Side-chain swaps in a minibinder modelled against FliW

The starting design is a 70-residue minibinder that lays its second helix and third strand against the flagellar assembly factor FliW from Niallia. All structures and changes in binding described here are computational predictions, unconfirmed by measurement.

Target sequence: MEIKTKFHGNVAIEKDKIIRFEQGLPGFEEEKEFYILPLEGGADLFVLQSVATPSLAFVMIDPFLYFKEYAVKIPEDVKELLNIQDTKEVVIFSLLTIKEELKSITANLQGPIVINDRLKRGKQVILVDSDYQTKHELFLFKEQKEGSK

Starting design: MSRRRRRFSVDLVPARDPDGEPVYDLIARDLETGETVKIASIPAEQVRRNPRLRPLLIALFAAIMNARYQ

Backbone model:
């Protein structure tokens, strides 16, 4: 089947690789189906693309490559929801955000995307008992002086 | 379906800021006009400490720039 995407144009996708988000995402609860596409040239950059909504897509990283002390304890209710039986089935991503005026790029370490890769079930999980932030700085752009363009 | 036509390329170019400190300029080139624009500058030390930032920044901003000009 073919879908329209935000960053890849029209893409032929495999139905058995569509990831089911039974509860959608926070703020997008009606979006139940997503597909993961790599960004060209970025070996560890990915896009979580809504199957139904071409303009709805989120850029993600593998957070363990950028935050070496990052650790996720998956809540038991999430393990049950996603039917996680073995931690080897789990894939974790962090959503990226570009702060206004290109000040920095941040990763949401408090709210990872957790996927059972065998069953293609996913959820954005909130790590309520952690010190992680929703906007962990990946890096800072060189600060521009006022009036700089 | 065919892939989206690419209008911009993005690269990190070594430079110095006004104080002489080493940076990389994130440069977009319009492939139709040949004109360039500086998107931002990144301290060279940040790129040195995390070599993954170079391909990440190039890929991310190429995707953003080209999505707007579909």
């Amino acid at each position: 089947m073919e879908i329209k995407t935000k960053f890849h144009g029209n893409v032929a996708i495999e139905k058995d690789k569509i990831i089911r988000f039974e509860q959608g995402l926070p703020g997008f609860e009606e979006e139940k189906e997503f597909y993961i596409l790599p960004l060209e040239g970025g070996a560890d950059l990915f896009v979580l693309q809504s199957v139904a909504t071409p303009s709805l897509a989120f850029v993600m990283i593998d957070p363990f490559l950028y935050f070496k002390e990052y650790a996720v304890k998956i809540p038991e209710d999430v393990k049950e929801l996603l039917n996680i039986q073995d931690t080897k089935e789990v894939v974790i991503f962090s959503l990226l955000t570009i702060k206004e005026e290109l000040k920095s790029i941040t990763a949401n370490l408090q709210g990872p995307i957790v996927i059972n890769d065998r069953l293609k079930r996913g959820k954005q999980v909130i790590l309520v008992d952690s010190d992680y932030q929703t906007k962990h700085e990946l890096f800072l752009f060189k600060e521009q002086k006022e009036g700089s363009k | 379906m065919s892939r989206r036509r690419r209008r911009f390329s993005v690269d990190l170019v070594p430079a110095r800021d006004p104080d002489g400190e080493p940076v990389y300029d994130l440069i977009a080139r319009d492939l139709e006009t040949g004109e360039t624009v500086k998107i931002a500058s990144i301290p060279a030390e940040q790129v040195r400490r995390n070599p993954r930032l170079r391909p990440l920044l190039i890929a991310l901003f190429a995707a953003i720039m080209n999505a707007r000009y579909q």

The binder's second helix presents L53, L56, L57, L60 and F61 to a largely hydrophobic surface, while its R52 forms a salt bridge with target D44. The third strand rests on target F141 and shares a backbone hydrogen bond with target K142. Each round makes swaps in the baseline, the best design so far.

Round 1 swaps I42V and L60Q. If these go ahead, the baseline is predicted to be by far the better binder. Binder I42 originally touches target F141, and L60 touches target V59, but the variant cannot be placed reliably, so its contacts are unknown. A polar amide on the hydrophobic helix face is a plausible liability.

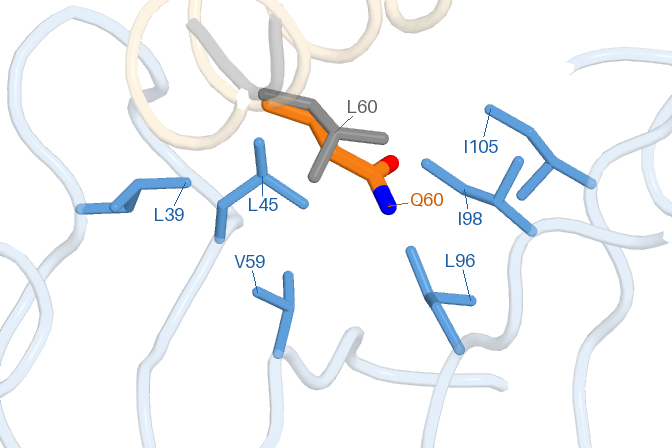
L60Q is shown near target V59, L96, I98 and I105, with the old side chain gray, the new one orange and target residues blue. These views use one predicted model apiece and draw its polar contacts as dashes; the text counts only contacts that most of the models share.

Round 2 swaps N50Q and A59V. One would expect this variant to bind more tightly than the baseline. The longer Q50 rests on target Y66, which asparagine only grazes. Valine turns alanine's marginal contacts into packing against target L39, E40, G41, A43 and L45, and binder P55 gains target A43. Both swaps appear to fill spare room, and both are carried forward.

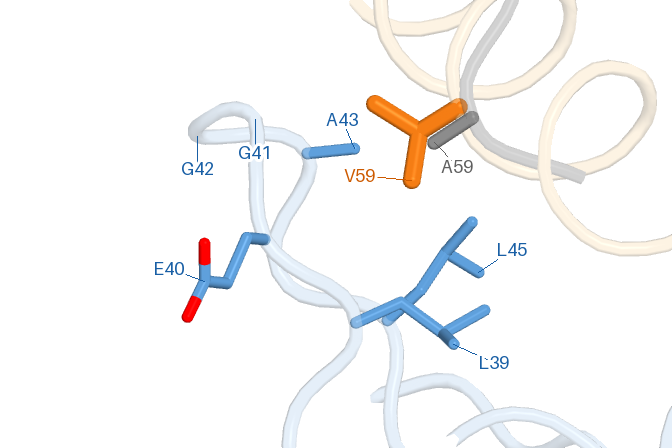
A59V is shown beside target L39, E40, G41, G42, A43 and L45.

Round 3 swaps R52I and Q70F. The modelling suggests that they leave affinity lower. Isoleucine keeps target Y66 but gives up L65 and the D44 salt bridge, and binder Q50 loses Y66. F70 trades a hydrogen bond to the target's K6 backbone for packing on F7, H8 and G9. The lost charge pair is a likely cost, and the baseline stands.

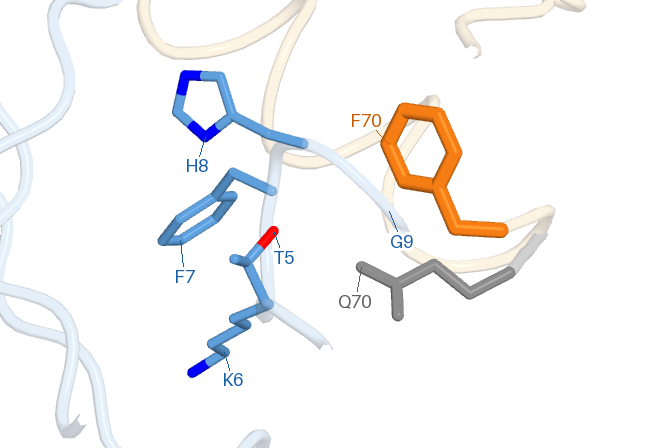
Q70F is shown beside the target segment from T5 to G9.

Round 4 swaps R4Y, D19Y, P43K and L57M. With these, the baseline is predicted to be roughly matched, and it is retained. Y4 packs on target F7 instead of hydrogen-bonding to its backbone, and Y19 reaches target K149 from a previously idle position. K43 keeps proline's contact with target K142, while M57 holds target F139 but loses F141. Gains and losses may cancel.

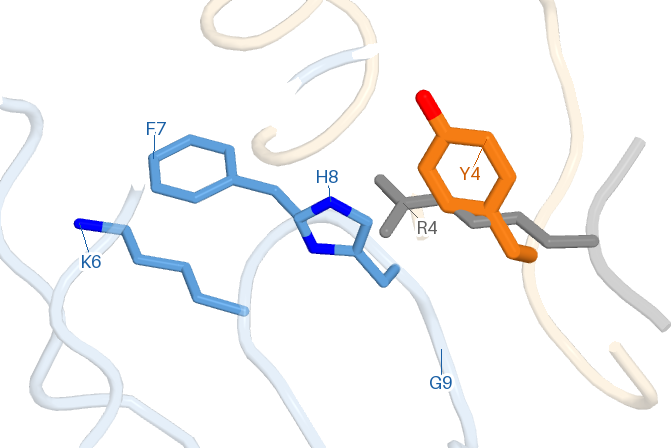
R4Y is shown beside target K6, F7, H8 and G9.

Round 5 swaps L57Y and L60M. One would expect weaker binding than the baseline's. Y57 keeps target F139 and exchanges F141 for I105, while M60 reaches beyond target V59 to L96, I98 and I105. However, binder A40 leaves target F141, and S41 loses its backbone bond to target K142. The bulkier helix face seems to gain contacts at the strand's expense.

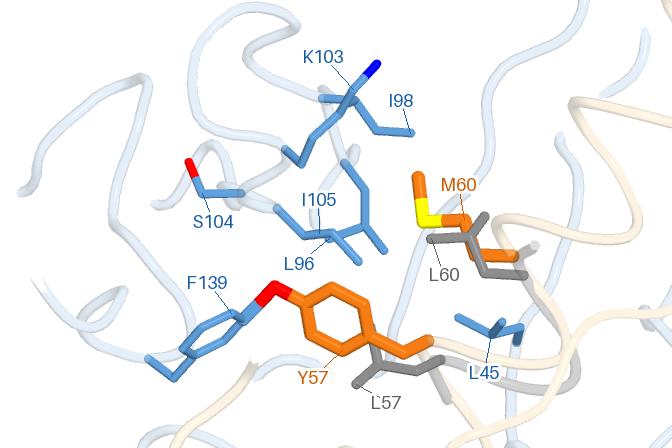
L60M and L57Y are shown among target L45, L96, I98, I105 and F139.

Round 6 swaps L56Y and F61Y. It would seem that predicted affinity ends up far lower. Y56 adds target D44 to leucine's contacts with L45 and Y66. Y61 hydrogen-bonds to the target's L102 backbone but loses I98, and binder Q50 again leaves target Y66. Hydroxyl groups may be costly in these nonpolar sites, although the contacts hardly explain so large a drop.

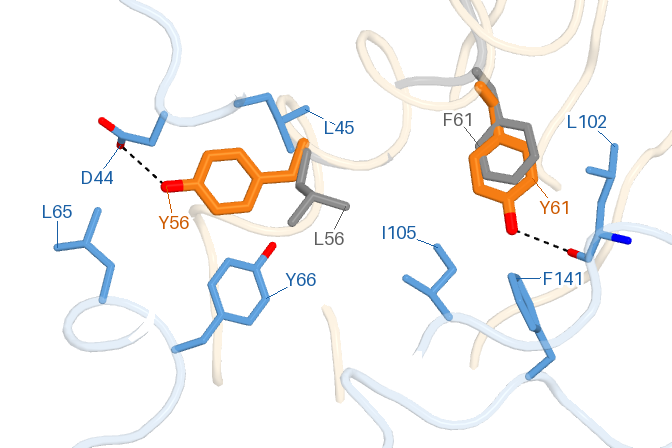
L56Y and F61Y are shown with target D44, L45, Y66, L102, I105 and F141.

Round 7 swaps I39S, I42K, L60F and F61A. If these are made, the baseline is expected to be much the better binder. S39 gains a hydrogen bond to the target's E101 backbone, and F60 adds target L96, I98 and I105. Yet K42 loses target F141, and A61 keeps only L102 from the ring's contacts with target I98, L102, I105 and F141. The binder shifts and loses its backbone bond to target K142. Extra bulk at 60 apparently cannot make up for this.

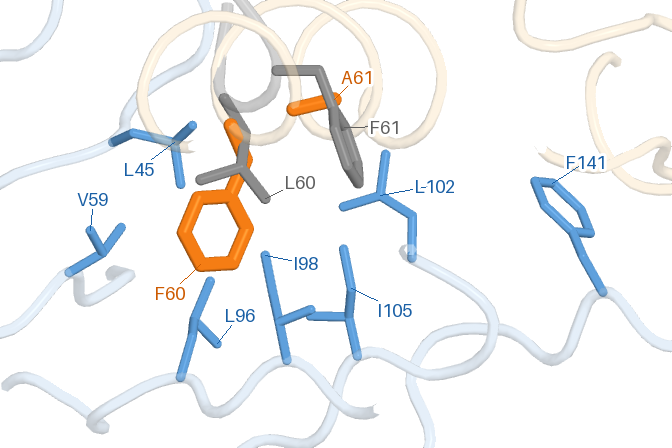
L60F and F61A are shown among target V59, L96, I98, L102, I105 and F141.

Round 8 swaps Q46L and L53R. One would expect this variant to bind more weakly than the baseline. Q46 packs on target F139 and hydrogen-bonds to the L140 backbone, whereas leucine only brushes L140. R53 keeps target F139 and adds packing and a backbone hydrogen bond at L138, but binder Q50 loses target Y66. The new bond probably fails to repay these losses.

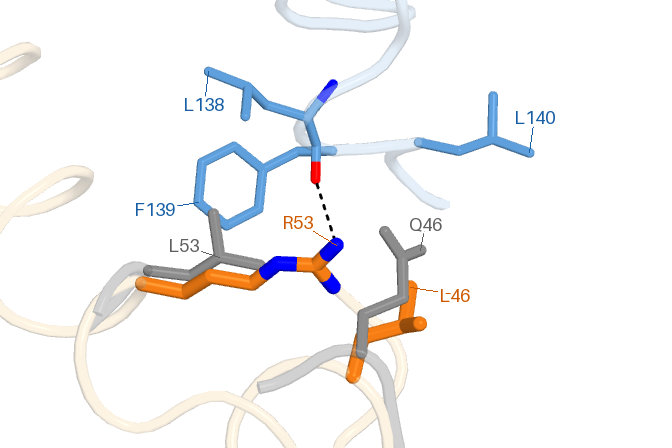
L53R and Q46L are shown beside target L138, F139 and L140.

Round 9 swaps K38M and V59F. They appear to leave modelled affinity much lower. Binder position 38 goes from no steady contact to grazing target Q144 and K145. F59 keeps target E40 and G41 but loses L39, A43 and L45. The ring is probably too large for the recess that valine occupies.

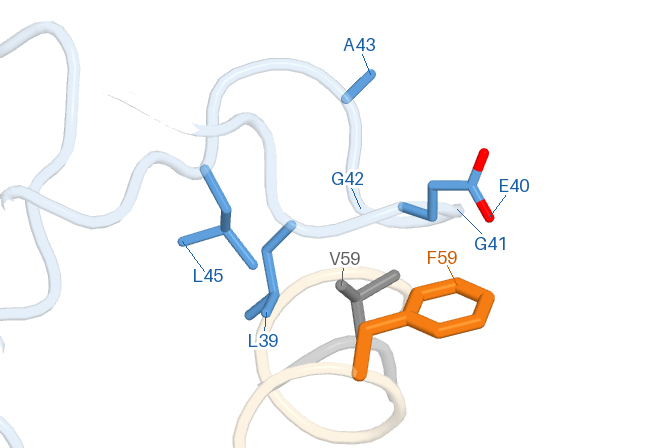
V59F is shown beside target L39, E40, G41, G42, A43 and L45.

Round 10 swaps R52L, F61M, A63E and Q70E. If these go ahead, the baseline is predicted to bind far better. L52 retains target L65 and Y66 but cannot form the D44 salt bridge. M61 keeps only target L102, E63 puts a charge where alanine meets target L39, and E70 loses the bond to target K6. Any of these could contribute, and their costs cannot be separated.

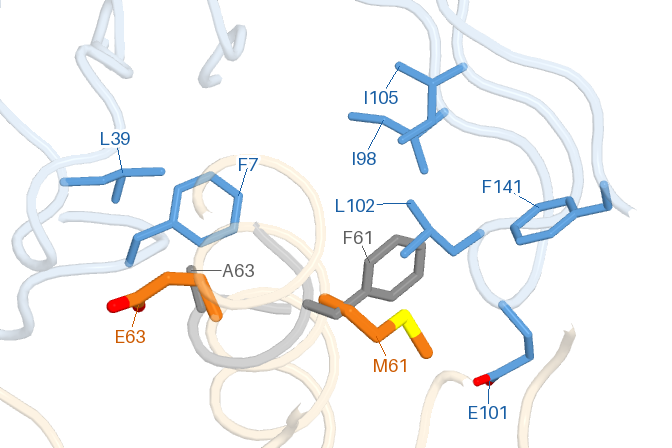
F61M and A63E are shown with target F7, L39, I98, L102, I105 and F141.

Round 11 swaps P43V and Q46F. One would expect a looser hold on the target than the baseline's. Valine only grazes target K142, where proline packs against it, and binder F61 loses target I98. F46 preserves the contact with target F139 but cannot hydrogen-bond to the L140 backbone. Together with round 8, this suggests that the glutamine's amide matters.

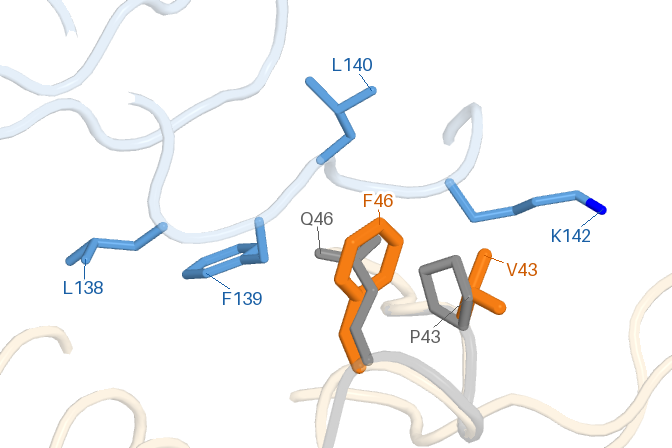
Q46F and P43V are shown beside target L138, F139, L140 and K142.

Round 12 swaps R6P, V37E, Q50N and V59A. It would seem that they leave predicted affinity lower. Binder positions 6 and 37 make no steady contact before or after. The other swaps undo round 2, loosening the packing on target Y66 and around L39 and L45. This supports the value of Q50 and V59 as a pair, though indirect effects of P6 and E37 remain possible.

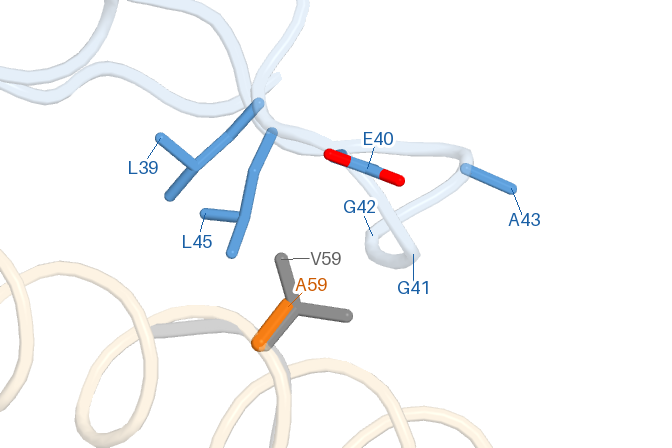
V59A is shown beside target L39, E40, G41, G42, A43 and L45.

Round 13 swaps R3Y, D17Y, S41A and Q70F. With these, the baseline is expected to be about equalled, and it stays. Y3 newly brushes target H8 and G9, while F70 loses the bond to target K6. Y17 packs on target K142 and Q144 without aspartate's salt bridge, but binder D19 and E21 now pair with K142, perhaps compensating. A41 keeps the backbone bond to that lysine, which needs no serine hydroxyl.

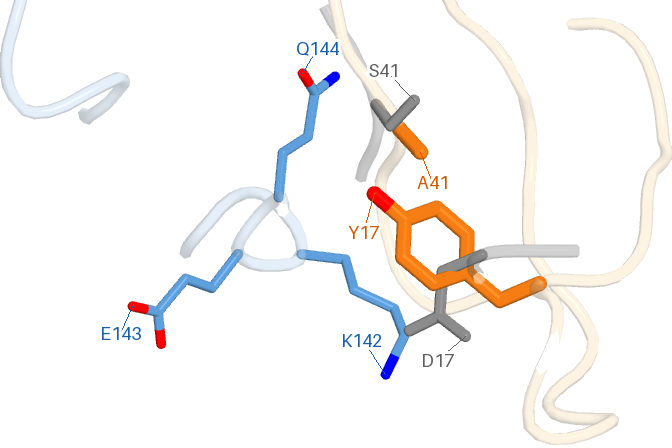
D17Y and S41A are shown beside target K142, E143 and Q144.

Round 14 swaps I42V, P55N, L56F and V59A. One would expect this variant to bind less tightly than the baseline. V42 keeps target F141 but loses F139, and N55 preserves proline's contact with target A43. F56 spreads beyond target L45 and Y66 to I61, L96, I105, L138 and F139. Meanwhile A59 loosens around target L39, binder Q50 leaves target Y66, and binder F61 leaves target I105. The broader reach at 56 seems insufficient to offset these losses.

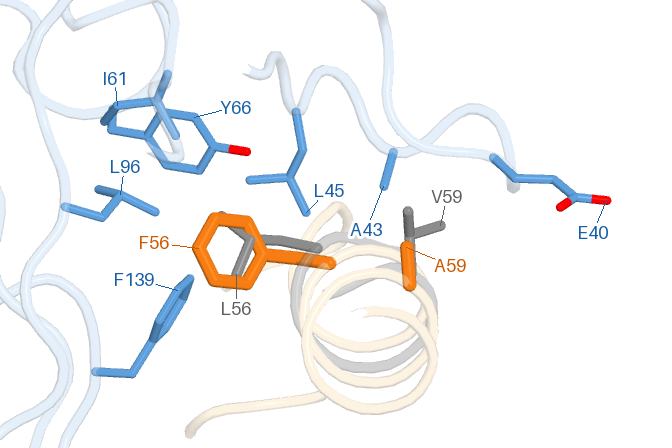
L56F and V59A are shown among target A43, L45, I61, Y66, L96 and F139.

Round 15 swaps R3K, D17E, L56I and A63S. The modelling suggests that affinity falls. Binder position 3 remains idle, and E17 loses the salt bridge to target K142, although binder E21 supplies one. I56 still meets target L45 and Y66, S63 touches target F7 as well as L39, and binder Q50 loses Y66. These modest changes give no clear explanation.

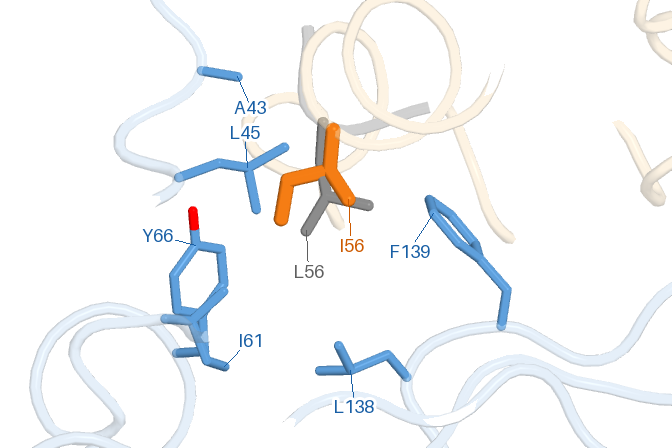
L56I is shown among target A43, L45, I61, Y66, L138 and F139.

Round 16 swaps M1N, R3P, R4L and I42V. If these go ahead, the baseline is predicted to be outperformed. Previously idle, binder position 1 now hydrogen-bonds to the target's A12 backbone, and S2 pairs its backbone with target N10. P3 brushes target H8 and G9, and L4 replaces arginine's bond to the F7 backbone with packing on target F7 and G9. V42 retains target F139 and F141, and binder L53 gains target L138. The newly attached N-terminus is the likeliest benefit, though no swap is isolated. All are carried forward.

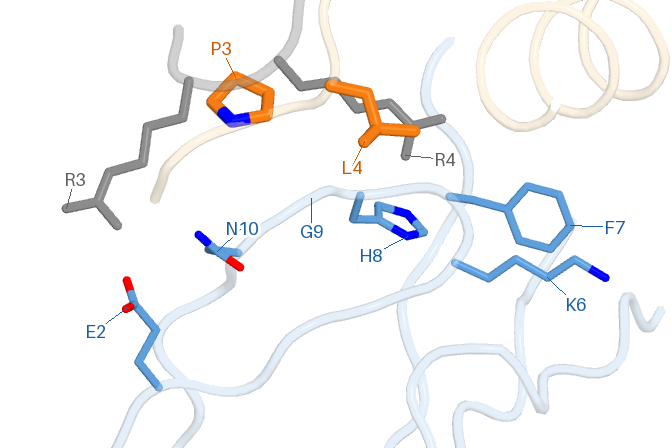
R4L and R3P are shown beside target K6, F7, H8, G9 and N10.

The best design overall is that of round 16, combining M1N, R3P, R4L, I42V, N50Q and A59V. It has a confidently modelled interface and is predicted to bind far better than the starting design.

Final design: NSPLRRRFSVDLVPARDPDGEPVYDLIARDLETGETVKIASVPAEQVRRQPRLRPLLIVLFAAIMNARYQ

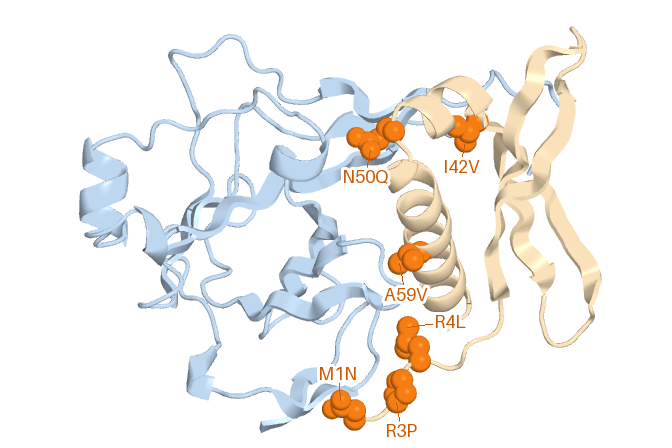
The final complex is shown with the target pale blue, the binder pale orange and side chains that differ from the start as orange spheres.

Against this target, the predictions favor a closely fitted hydrophobic helix face. That means leucine at binder positions 56, 57 and 60, phenylalanine at 61 against target I98, L102 and F141, and valine at 59 against target L39 and L45. Isoleucine or valine at 42 covers target F139 and F141.

Around this core, they favor binder R52 paired with target D44, Q46 bonded to the target's L140 backbone, and Q50 on target Y66. They also favor backbone pairing from binder position 41 to target K142, an acidic side chain near that lysine, and an N-terminus lying along target F7 to A12.

Since every round combines swaps, the cautions are inferences. The predictions disfavor polar groups in the hydrophobic core, a ring or alanine at binder position 59, loss of the ring at 61, and nonpolar replacements at 46 or 52. Extra bulk at 56 or 60 adds contacts, but no variant carrying it is predicted to bind better.